# Side-chain replacements in a minibinder against a Panacea domain protein

The target was an antitoxin SocA-like Panacea domain-containing protein from Clostridia. The binding site combined several of its helices with neighbouring loops.

Target sequence: MKLEALIAYLADKTVIRGKKALQKLVYFCTEIGVPVYASFRMHIYGPYSNEVAEELSEAITKEIIKLSYDGFSFTKGNTCQKYIDEHKQDIDAYRAKIDRVLDTFGKLSPLDLELYATVHFIATALQEAYGNVDEQKVIAEVYRAKGGKFTFSQIKQAYDNLITWGWLIKH

Starting 69-residue binder: MELDESGLSGFARIILRQAEENAGKSRLYYVDKNGIHEAADLEEIVEVLRREPQVFMVESPEELEDARR

Here is the predicted structure of the unmutated complex.
């Protein structure tokens, strides 16, 4: 599935509340198994993909999305429906997964998206590197990484929600 | 290349792996609370990671500006 198709579908379903919000929505799409080419690394505002950043710039040029009057948010552009129609088969194949991302994260603020994506990324990375890693260790590492931007309580709530919602698996 | 990773947190080791990927492809840019800096080598990145809790790797200064938006 092409990133342009995913961006078009997301913009058709919701107002994208900035570049950071788009990055996190695509991150969760890749994590639930939507097969787009996007490699994520930990950045200052959570997981970030150069591929998503480049495609966002191209999507604006192609008028798939447009910058809102507020200079920050993105809405569907004049060609959005054209790209949805051109990619209908791929979108239909992964619609349920994309819709689950939208249902879970689509209305969160950019700050909440940063929190949830950061917790998810660090938890996943630590588990991959060290095996089963307990909740307290994940919370401590996220707190350290974010320099106290989020409280221990906020991080714990995000971690517990990701477990409850089935985005993280407790072992 | 043998790096002394003793004392690095789990997060610091995640960032170090990203730095190792960058070392083969680009200059070593890192970002802390004071802005963007260039490291001479991976040993400098390890030393930064020992003393700074919030360090992130970027491939270019342009990447940092895009991430802030």
């Amino acid at each position: 599935m092409k990133l342009e198709a995913l961006i078009a579908y997301l913009a058709d379903k919701t107002v994208i509340r900035g570049k950071k919000a788009l990055q996190k929505l695509v991150y969760f799409c890749t994590e639930i198994g939507v097969p787009v080419y996007a490699s994520f690394r930990m950045h200052i505002y959570g997981p970030y993909s150069n591929e998503v950043a480049e495609e966002l710039s191209e999507a604006i040029t192609k008028e798939i999305i447009k910058l809102s009057y507020d200079g920050f948010s993105f809405t569907k552009g004049n060609t959005c429906q054209k790209y949805i129609d051109e990619h209908k088969q791929d979108i239909d194949a992964y619609r349920a997964k994309i819709d689950r991302v939208l249902d879970t994260f689509g209305k969160l603020s950019p700050l909440d998206l940063e929190l949830y994506a950061t917790v998810h990324f660090i938890a996943t990375a630590l588990q991959e590197a060290y095996g089963n890693v307990d909740e307290q260790k994940v919370i401590a590492e996220v707190y350290r990484a974010k320099g106290g931007k989020f409280t221990f309580s906020q991080i714990k709530q995000a971690y517990d929600n990701l477990i409850t919602w089935g985005w993280l698996i407790k072992h | 290349m043998e790096l002394d990773e003793s004392g690095l947190s789990g997060f610091a080791r995640i960032i170090l792996r990203q730095a190792e990927e960058n070392a083969g492809k680009s200059r070593l840019y890192y970002v802390d609370k004071n802005g963007i800096h260039e490291a001479a080598d991976l040993e400098e990145i390890v030393e930064v990671l020992r003393r700074e809790p919030q360090v992130f790797m970027v491939e270019s200064p342009e990447e940092l500006e895009d991430a802030r938006r």

All structures were computed, and every binding outcome was a prediction drawn from them rather than a measurement. Each variant was made from the best design so far, called the parent, and compared with it. Replacements were always in the binder, and the parent stayed the same unless they were carried forward.

## Tyrosine in place of Glu59, phenylalanine in place of Arg69

This pair lowered the predicted affinity. Glu59 had formed a salt bridge with target Arg41 and a hydrogen bond to target Asn50, whereas tyrosine hydrogen-bonded only to the arginine. Phe69 removed a positive charge near target Lys19 and packed against target Phe72, but any benefit was apparently outweighed.

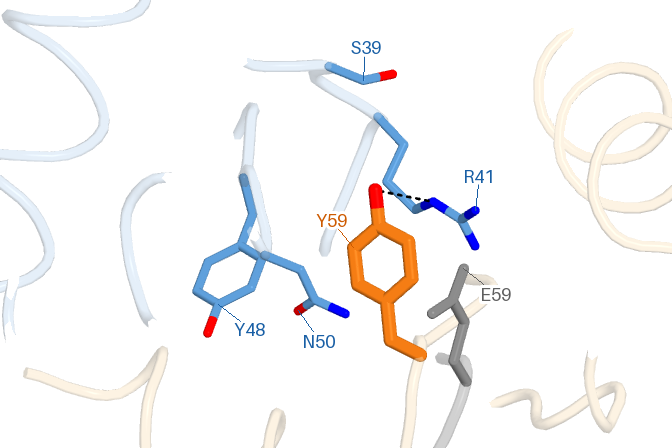
Tyrosine in place of Glu59 near target Arg41, Tyr48 and Asn50, with the old side chain gray, the new one orange and target residues blue. These views use one predicted model apiece and draw its polar contacts as dashes; the description keeps to bonds found in a majority of the models.

## Phenylalanine in place of Glu59

Phenylalanine alone loosened the modelled hold on the target. Its ring lay against target Arg41 and Asn50 but could hydrogen-bond to neither, and binder Glu63 also lost its bond to Asn50. This patch seemed to need a polar partner.

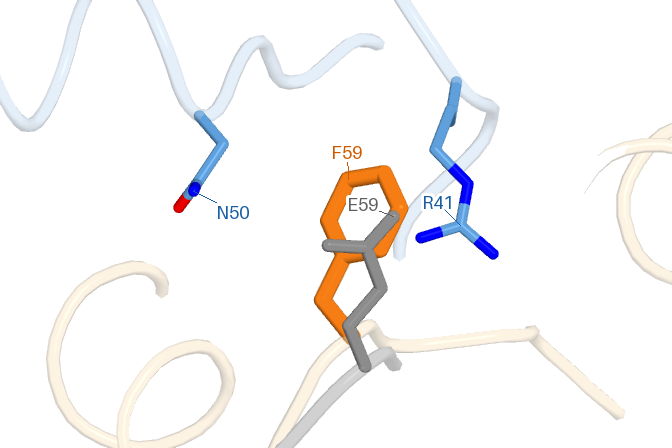
Phenylalanine in place of Glu59, with target Arg41 and Asn50.

## Tyrosine in place of Asn22, aspartate in place of Phe56

This variant was predicted to bind worse than the parent. Tyr22 kept the hydrogen bond to target Arg41. Phe56 had covered target Met42, His43 and Ile44, and the smaller aspartate lost Met42 while bonding to the Ile44 backbone. Reduced nonpolar packing was a plausible cause, although the two effects could not be separated.

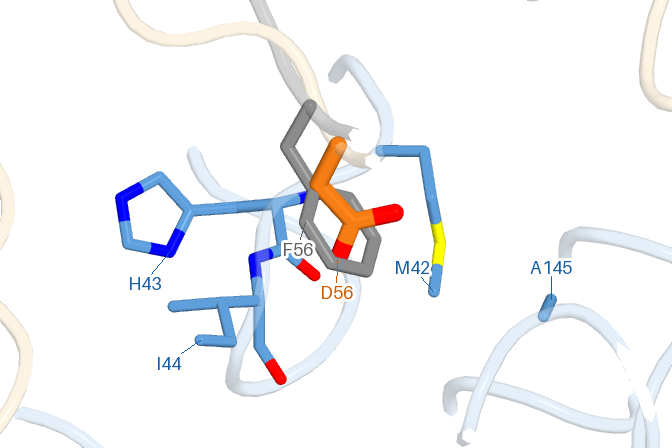
Aspartate in place of Phe56, with target Met42, His43, Ile44 and Ala145.

## Arginine in place of Asn22, tyrosine in place of Glu63

These replacements seemed to hurt predicted binding badly. No reliable complex emerged, so the new contacts were unknown. In the parent, Glu63 had paired with target Arg41 and hydrogen-bonded to target His43 and Asn50. Removing that acid while adding a positive charge near Arg41 may have been doubly unfavorable.

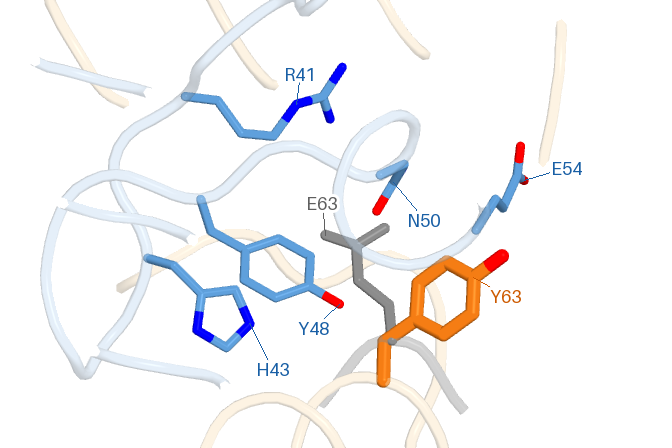
Tyrosine in place of Glu63, with target Arg41, His43, Tyr48 and Asn50.

## Glutamine in place of Asn22

Glutamine raised the predicted affinity and was carried forward. Asn22, in the first helix, had hydrogen-bonded to target Arg41, which the longer glutamine only grazed. The backbone of binder Met57 bonded to that arginine instead. This rearrangement may have helped, but the contacts gave no clear explanation.

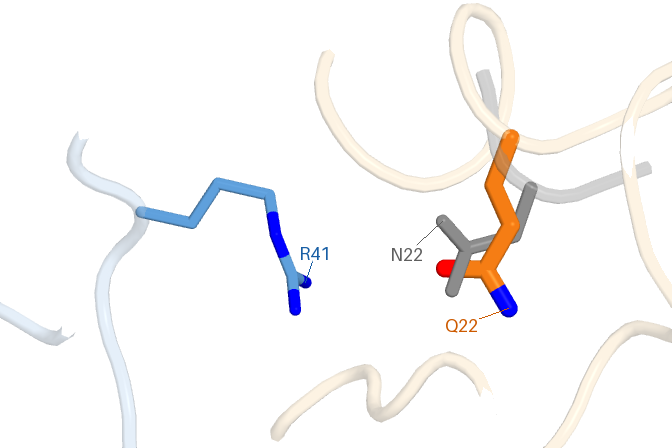
Glutamine in place of Asn22, with target Arg41.

## Lysine in place of Glu2, threonine in place of Asp41

The modelled hold was neither tighter nor looser, and the parent was retained. Neither binder loop position touched the target consistently before or after, which probably explained why their charges mattered so little.

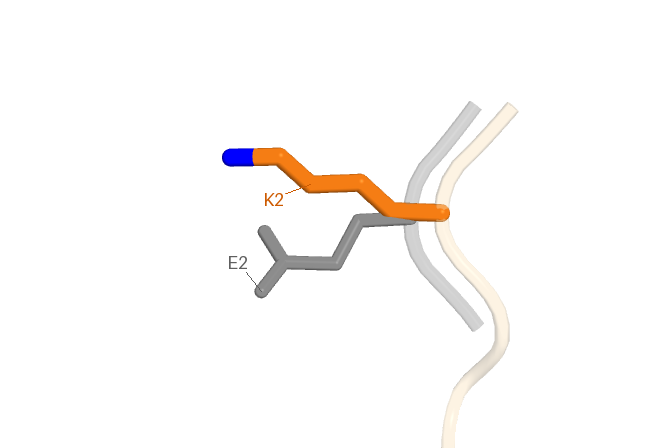
Lysine in place of Glu2, with no target residue close enough to be drawn.

## Glutamate in place of Ser9, serine in place of Glu59

This variant was expected to bind less well. Ser9 had hydrogen-bonded to target Arg144, while Glu9 merely brushed target Tyr130 and Lys137. Ser59 appeared too short to keep the bond to target Asn50. Either loss could have contributed.

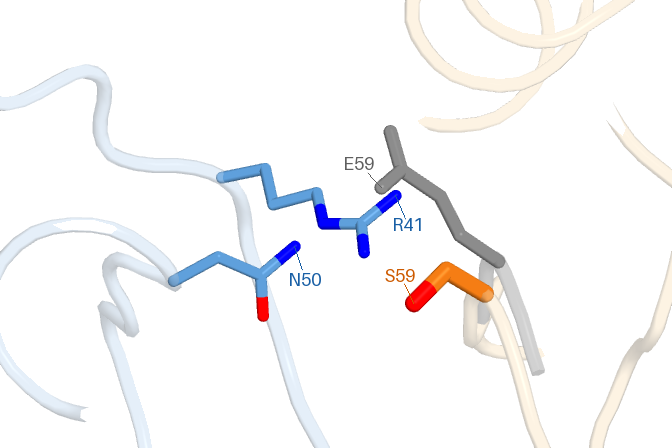
Serine in place of Glu59, with target Arg41 and Asn50.

## Alanine in place of Ser9

Alanine appeared to harm predicted binding. Without the serine hydroxyl, this loop residue lost its hydrogen bond to target Arg144 and scarcely reached it or target Glu141. As the only replacement, it suggested that the small polar side chain was useful here.

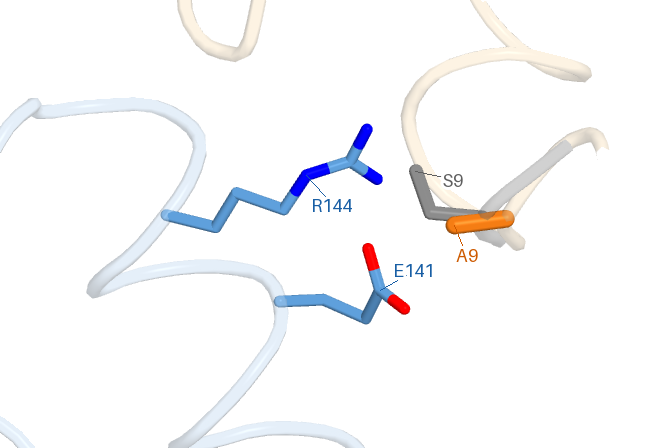
Alanine in place of Ser9, with target Glu141 and Arg144.

## Tyrosine in place of Gln54, valine in place of Leu64

Together these reduced the computed affinity. Gln54 had hydrogen-bonded to the backbone of target Ala145, whereas tyrosine only rested against Ala145 and Gly147. Val64 gained packing with target Ile44. An amide may have suited the exposed backbone at this helix end better than a ring.

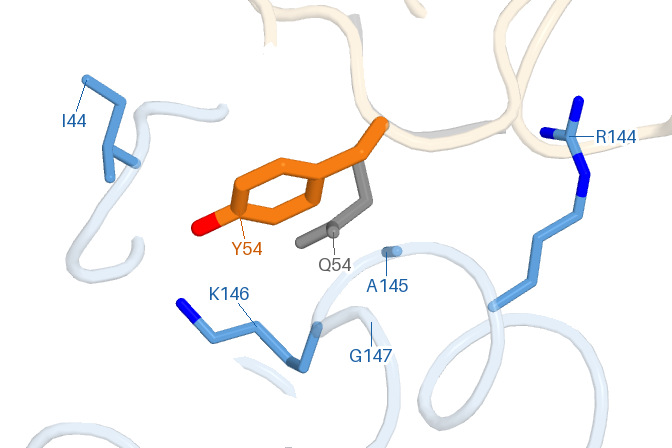
Tyrosine in place of Gln54, with target Arg144, Ala145, Lys146 and Gly147.

## Arginine in place of Gln18, phenylalanine in place of Glu63

The predicted grip became looser. Gln18 had hydrogen-bonded to the backbone of target Met42; arginine lost that bond and brought a like charge close to target Arg41. Phe63 gave up the salt bridge to Arg41 and lay against target Asn50, Ala53 and Glu54. Both replacements probably made the surroundings less hospitable to Arg41.

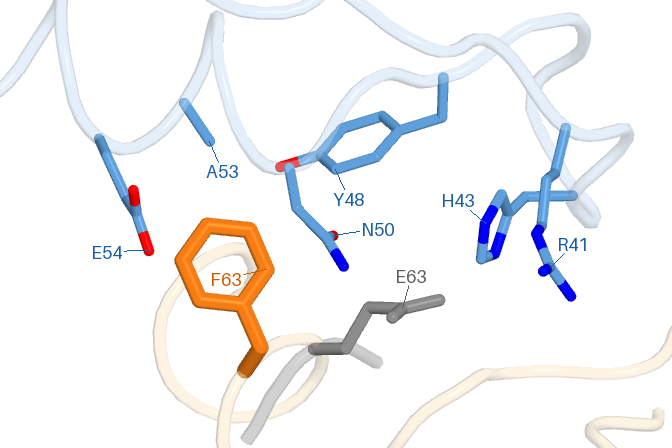
Phenylalanine in place of Glu63, with target Arg41, His43, Asn50, Ala53 and Glu54.

## Glutamate in place of Ile15, histidine in place of Glu59

This variant was predicted to bind far worse. His59 hydrogen-bonded to target Arg41 but no longer to target Asn50. Glu15, like the isoleucine, hardly touched target Met42, yet binder Phe11, Ile14 and Gln18 each lost some packing. The new charge may have unsettled the first helix.

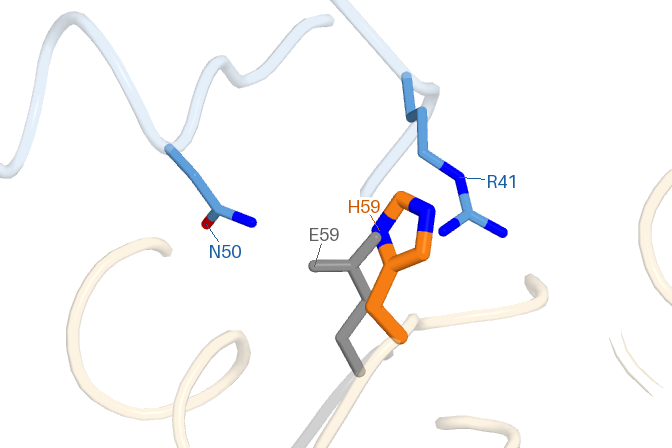
Histidine in place of Glu59, with target Arg41 and Asn50.

## Glutamate in place of Phe56

This replacement seemed very damaging to predicted binding. The complex could not be modelled with confidence. Together with the earlier aspartate variant, it suggested that the surface formed by target Met42, His43 and Ile44 preferred a large nonpolar ring to an acid, which is costly to strip of water.

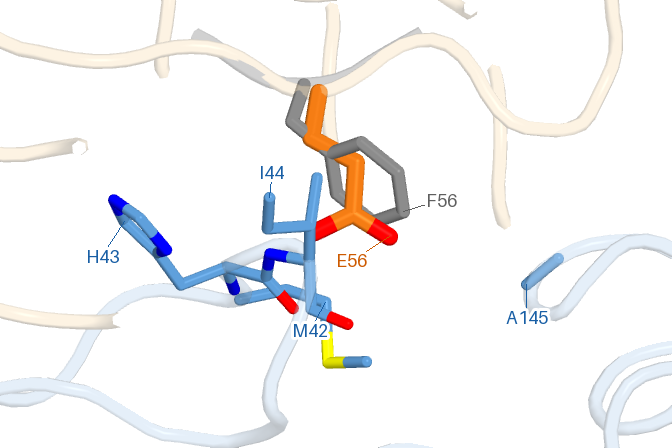
Glutamate in place of Phe56, with target Met42, His43, Ile44 and Ala145.

## Arginine in place of Gly10, phenylalanine in place of Glu59

The predicted affinity fell sharply. No trustworthy binding arrangement was found. Gly10 had bonded through its backbone to target Glu141. Phe59 had already been unfavorable in an earlier parent, so the share owed to Arg10 remained uncertain.

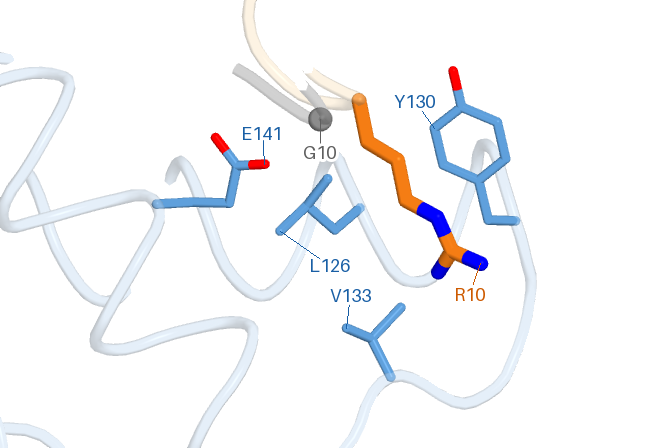
Arginine in place of Gly10, with target Leu126, Tyr130, Val133 and Glu141.

## Glycine in place of Ala67

The modelled hold became much looser. Ala67, in the third helix, had packed against target His43 and Tyr48, which glycine only skimmed. Binder Val58 and Glu63 also lost contacts with His43. The methyl group probably filled a small space, and glycine's flexibility may have weakened the helix too.

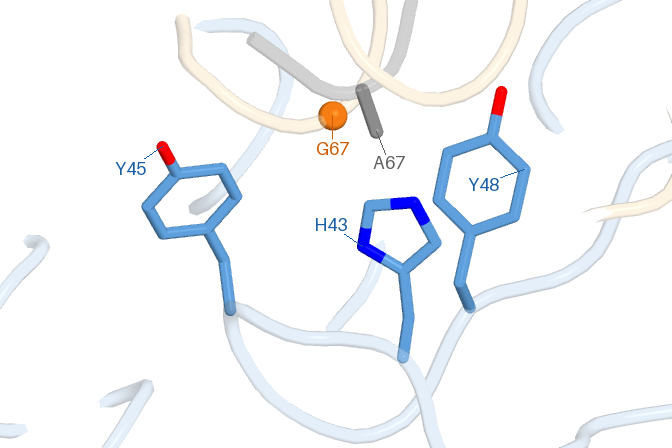
Glycine in place of Ala67, with target His43, Tyr45 and Tyr48.

## Asparagine in place of Gly10, tyrosine in place of Gln22

This variant was expected to bind much more weakly. Asn10 touched target Tyr130, but the backbone bonds from binder positions 10 and 11 to target Glu141 disappeared. Tyr22 hydrogen-bonded to target Arg41, while binder Gln18 lost its bond to target Met42. The first helix appeared less well seated.

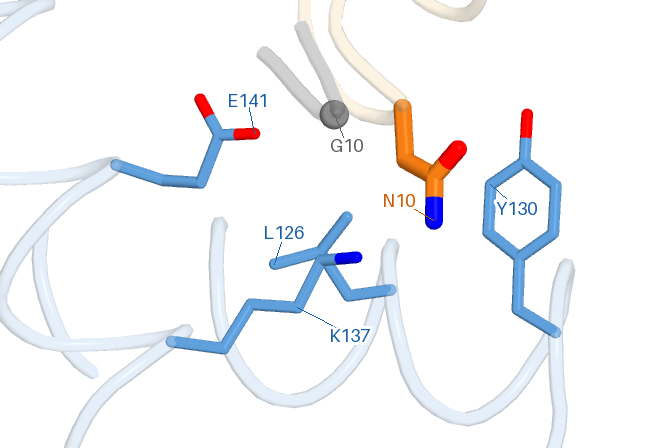
Asparagine in place of Gly10, with target Leu126, Tyr130, Lys137 and Glu141.

## Aspartate in place of Pro53, glutamine in place of Glu59

This pair appeared to help predicted binding, and both replacements were carried forward. Asp53 lay against target Arg144, as proline had, but offered a complementary charge. Gln59 kept the hydrogen bond to target Asn50, suggesting that this bond mattered more than a negative charge at 59. Neither replacement was tested alone.

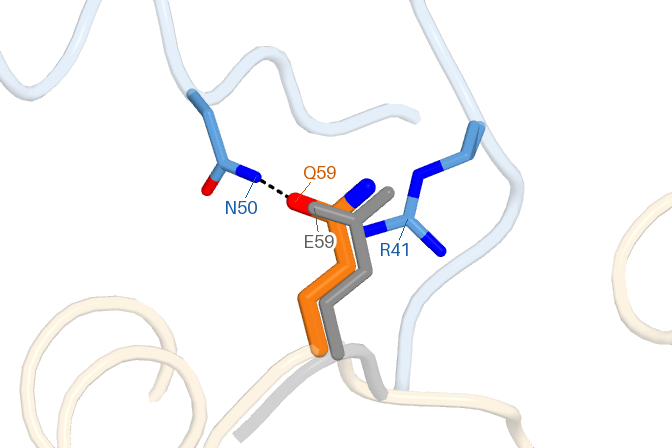
Glutamine in place of Glu59, with target Arg41 and Asn50.

## Phenylalanine in place of Gly10, glutamate in place of Gln22

The computed affinity rose, and this variant became the parent. Phe10 retained the backbone bond to target Glu141 and spread its ring over target Ala125, Leu126, Ala129 and Tyr130, taking over some packing from binder Ile14. Glu22 made no consistent contact. Covering that nonpolar patch was the likelier benefit, though it was not isolated.

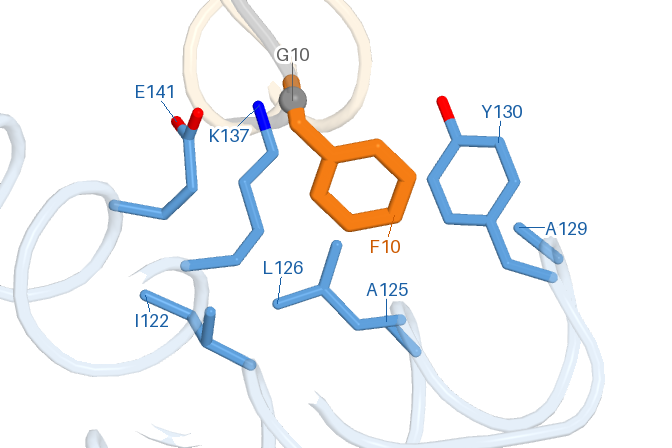
Phenylalanine in place of Gly10, with target Ala125, Leu126, Ala129, Tyr130 and Glu141.

## Alanine in place of Phe10, leucine in place of Gln59

The predicted grip loosened greatly. Of the patch covered by the ring, Ala10 reached only target Tyr130, and its backbone bond moved there from target Glu141. Leu59 packed against target His43 but could not hydrogen-bond to target Asn50. Binder Asp53 also lost the salt bridge it had formed with target Arg144. Both replacements plausibly contributed.

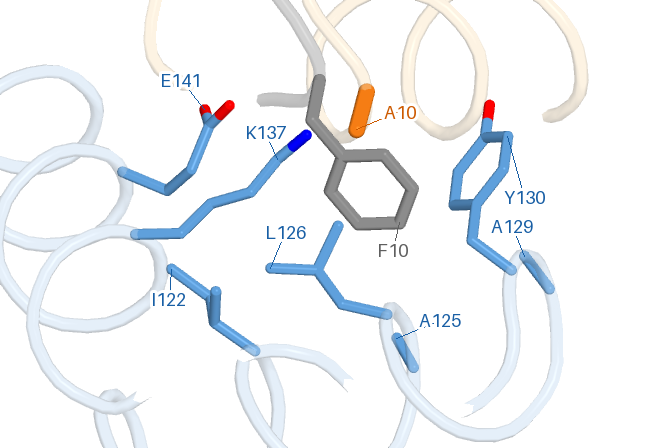
Alanine in place of Phe10, with target Ala125, Leu126, Ala129, Tyr130 and Glu141.

## The final design

The best design carried phenylalanine in place of Gly10, glutamate in place of Asn22, aspartate in place of Pro53 and glutamine in place of Glu59. It was predicted to bind far better than the starting design, with a confidently modelled interface.

Final sequence: MELDESGLSFFARIILRQAEEEAGKSRLYYVDKNGIHEAADLEEIVEVLRREDQVFMVQSPEELEDARR

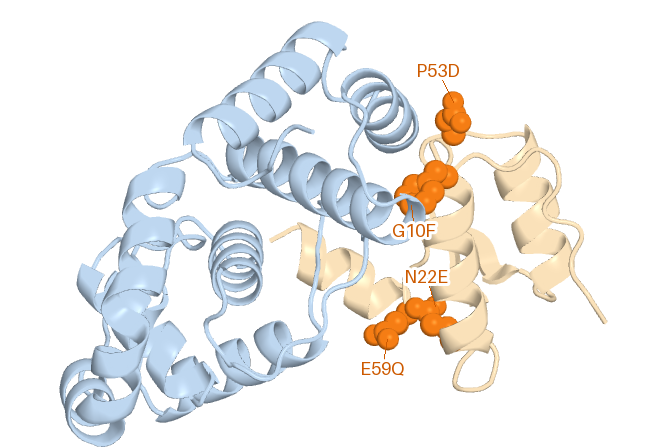
The whole final complex, with the target pale blue, the binder pale orange and side chains that differ from the start as orange spheres.

## What this target wanted from a binder

The predictions favored large nonpolar rings in two places: binder Phe56 on target Met42, His43 and Ile44, and binder Phe10 on the patch from target Ala125 to Tyr130. They also favored alanine over glycine at binder position 67, beside target Tyr48.

Around these, the preferred designs kept well-matched polar groups. Binder Glu63 paired with target Arg41, and binder Asp53 with target Arg144. Glutamine or glutamate at 59 reached target Asn50, while binder Ser9 sat against Arg144. Binder Gln18 and Gln54 bonded to the target backbone, and the backbone of binder positions 10 and 11 bonded to target Glu141.

The predictions disfavored acids at 56, glycine at 67, alanine at 9 and side chains at 59 that lost the Asn50 bond. With less certainty, because the replacements came in pairs, they also argued against rings at 54 or 63, arginine or asparagine at 10, and added positive charge near target Arg41.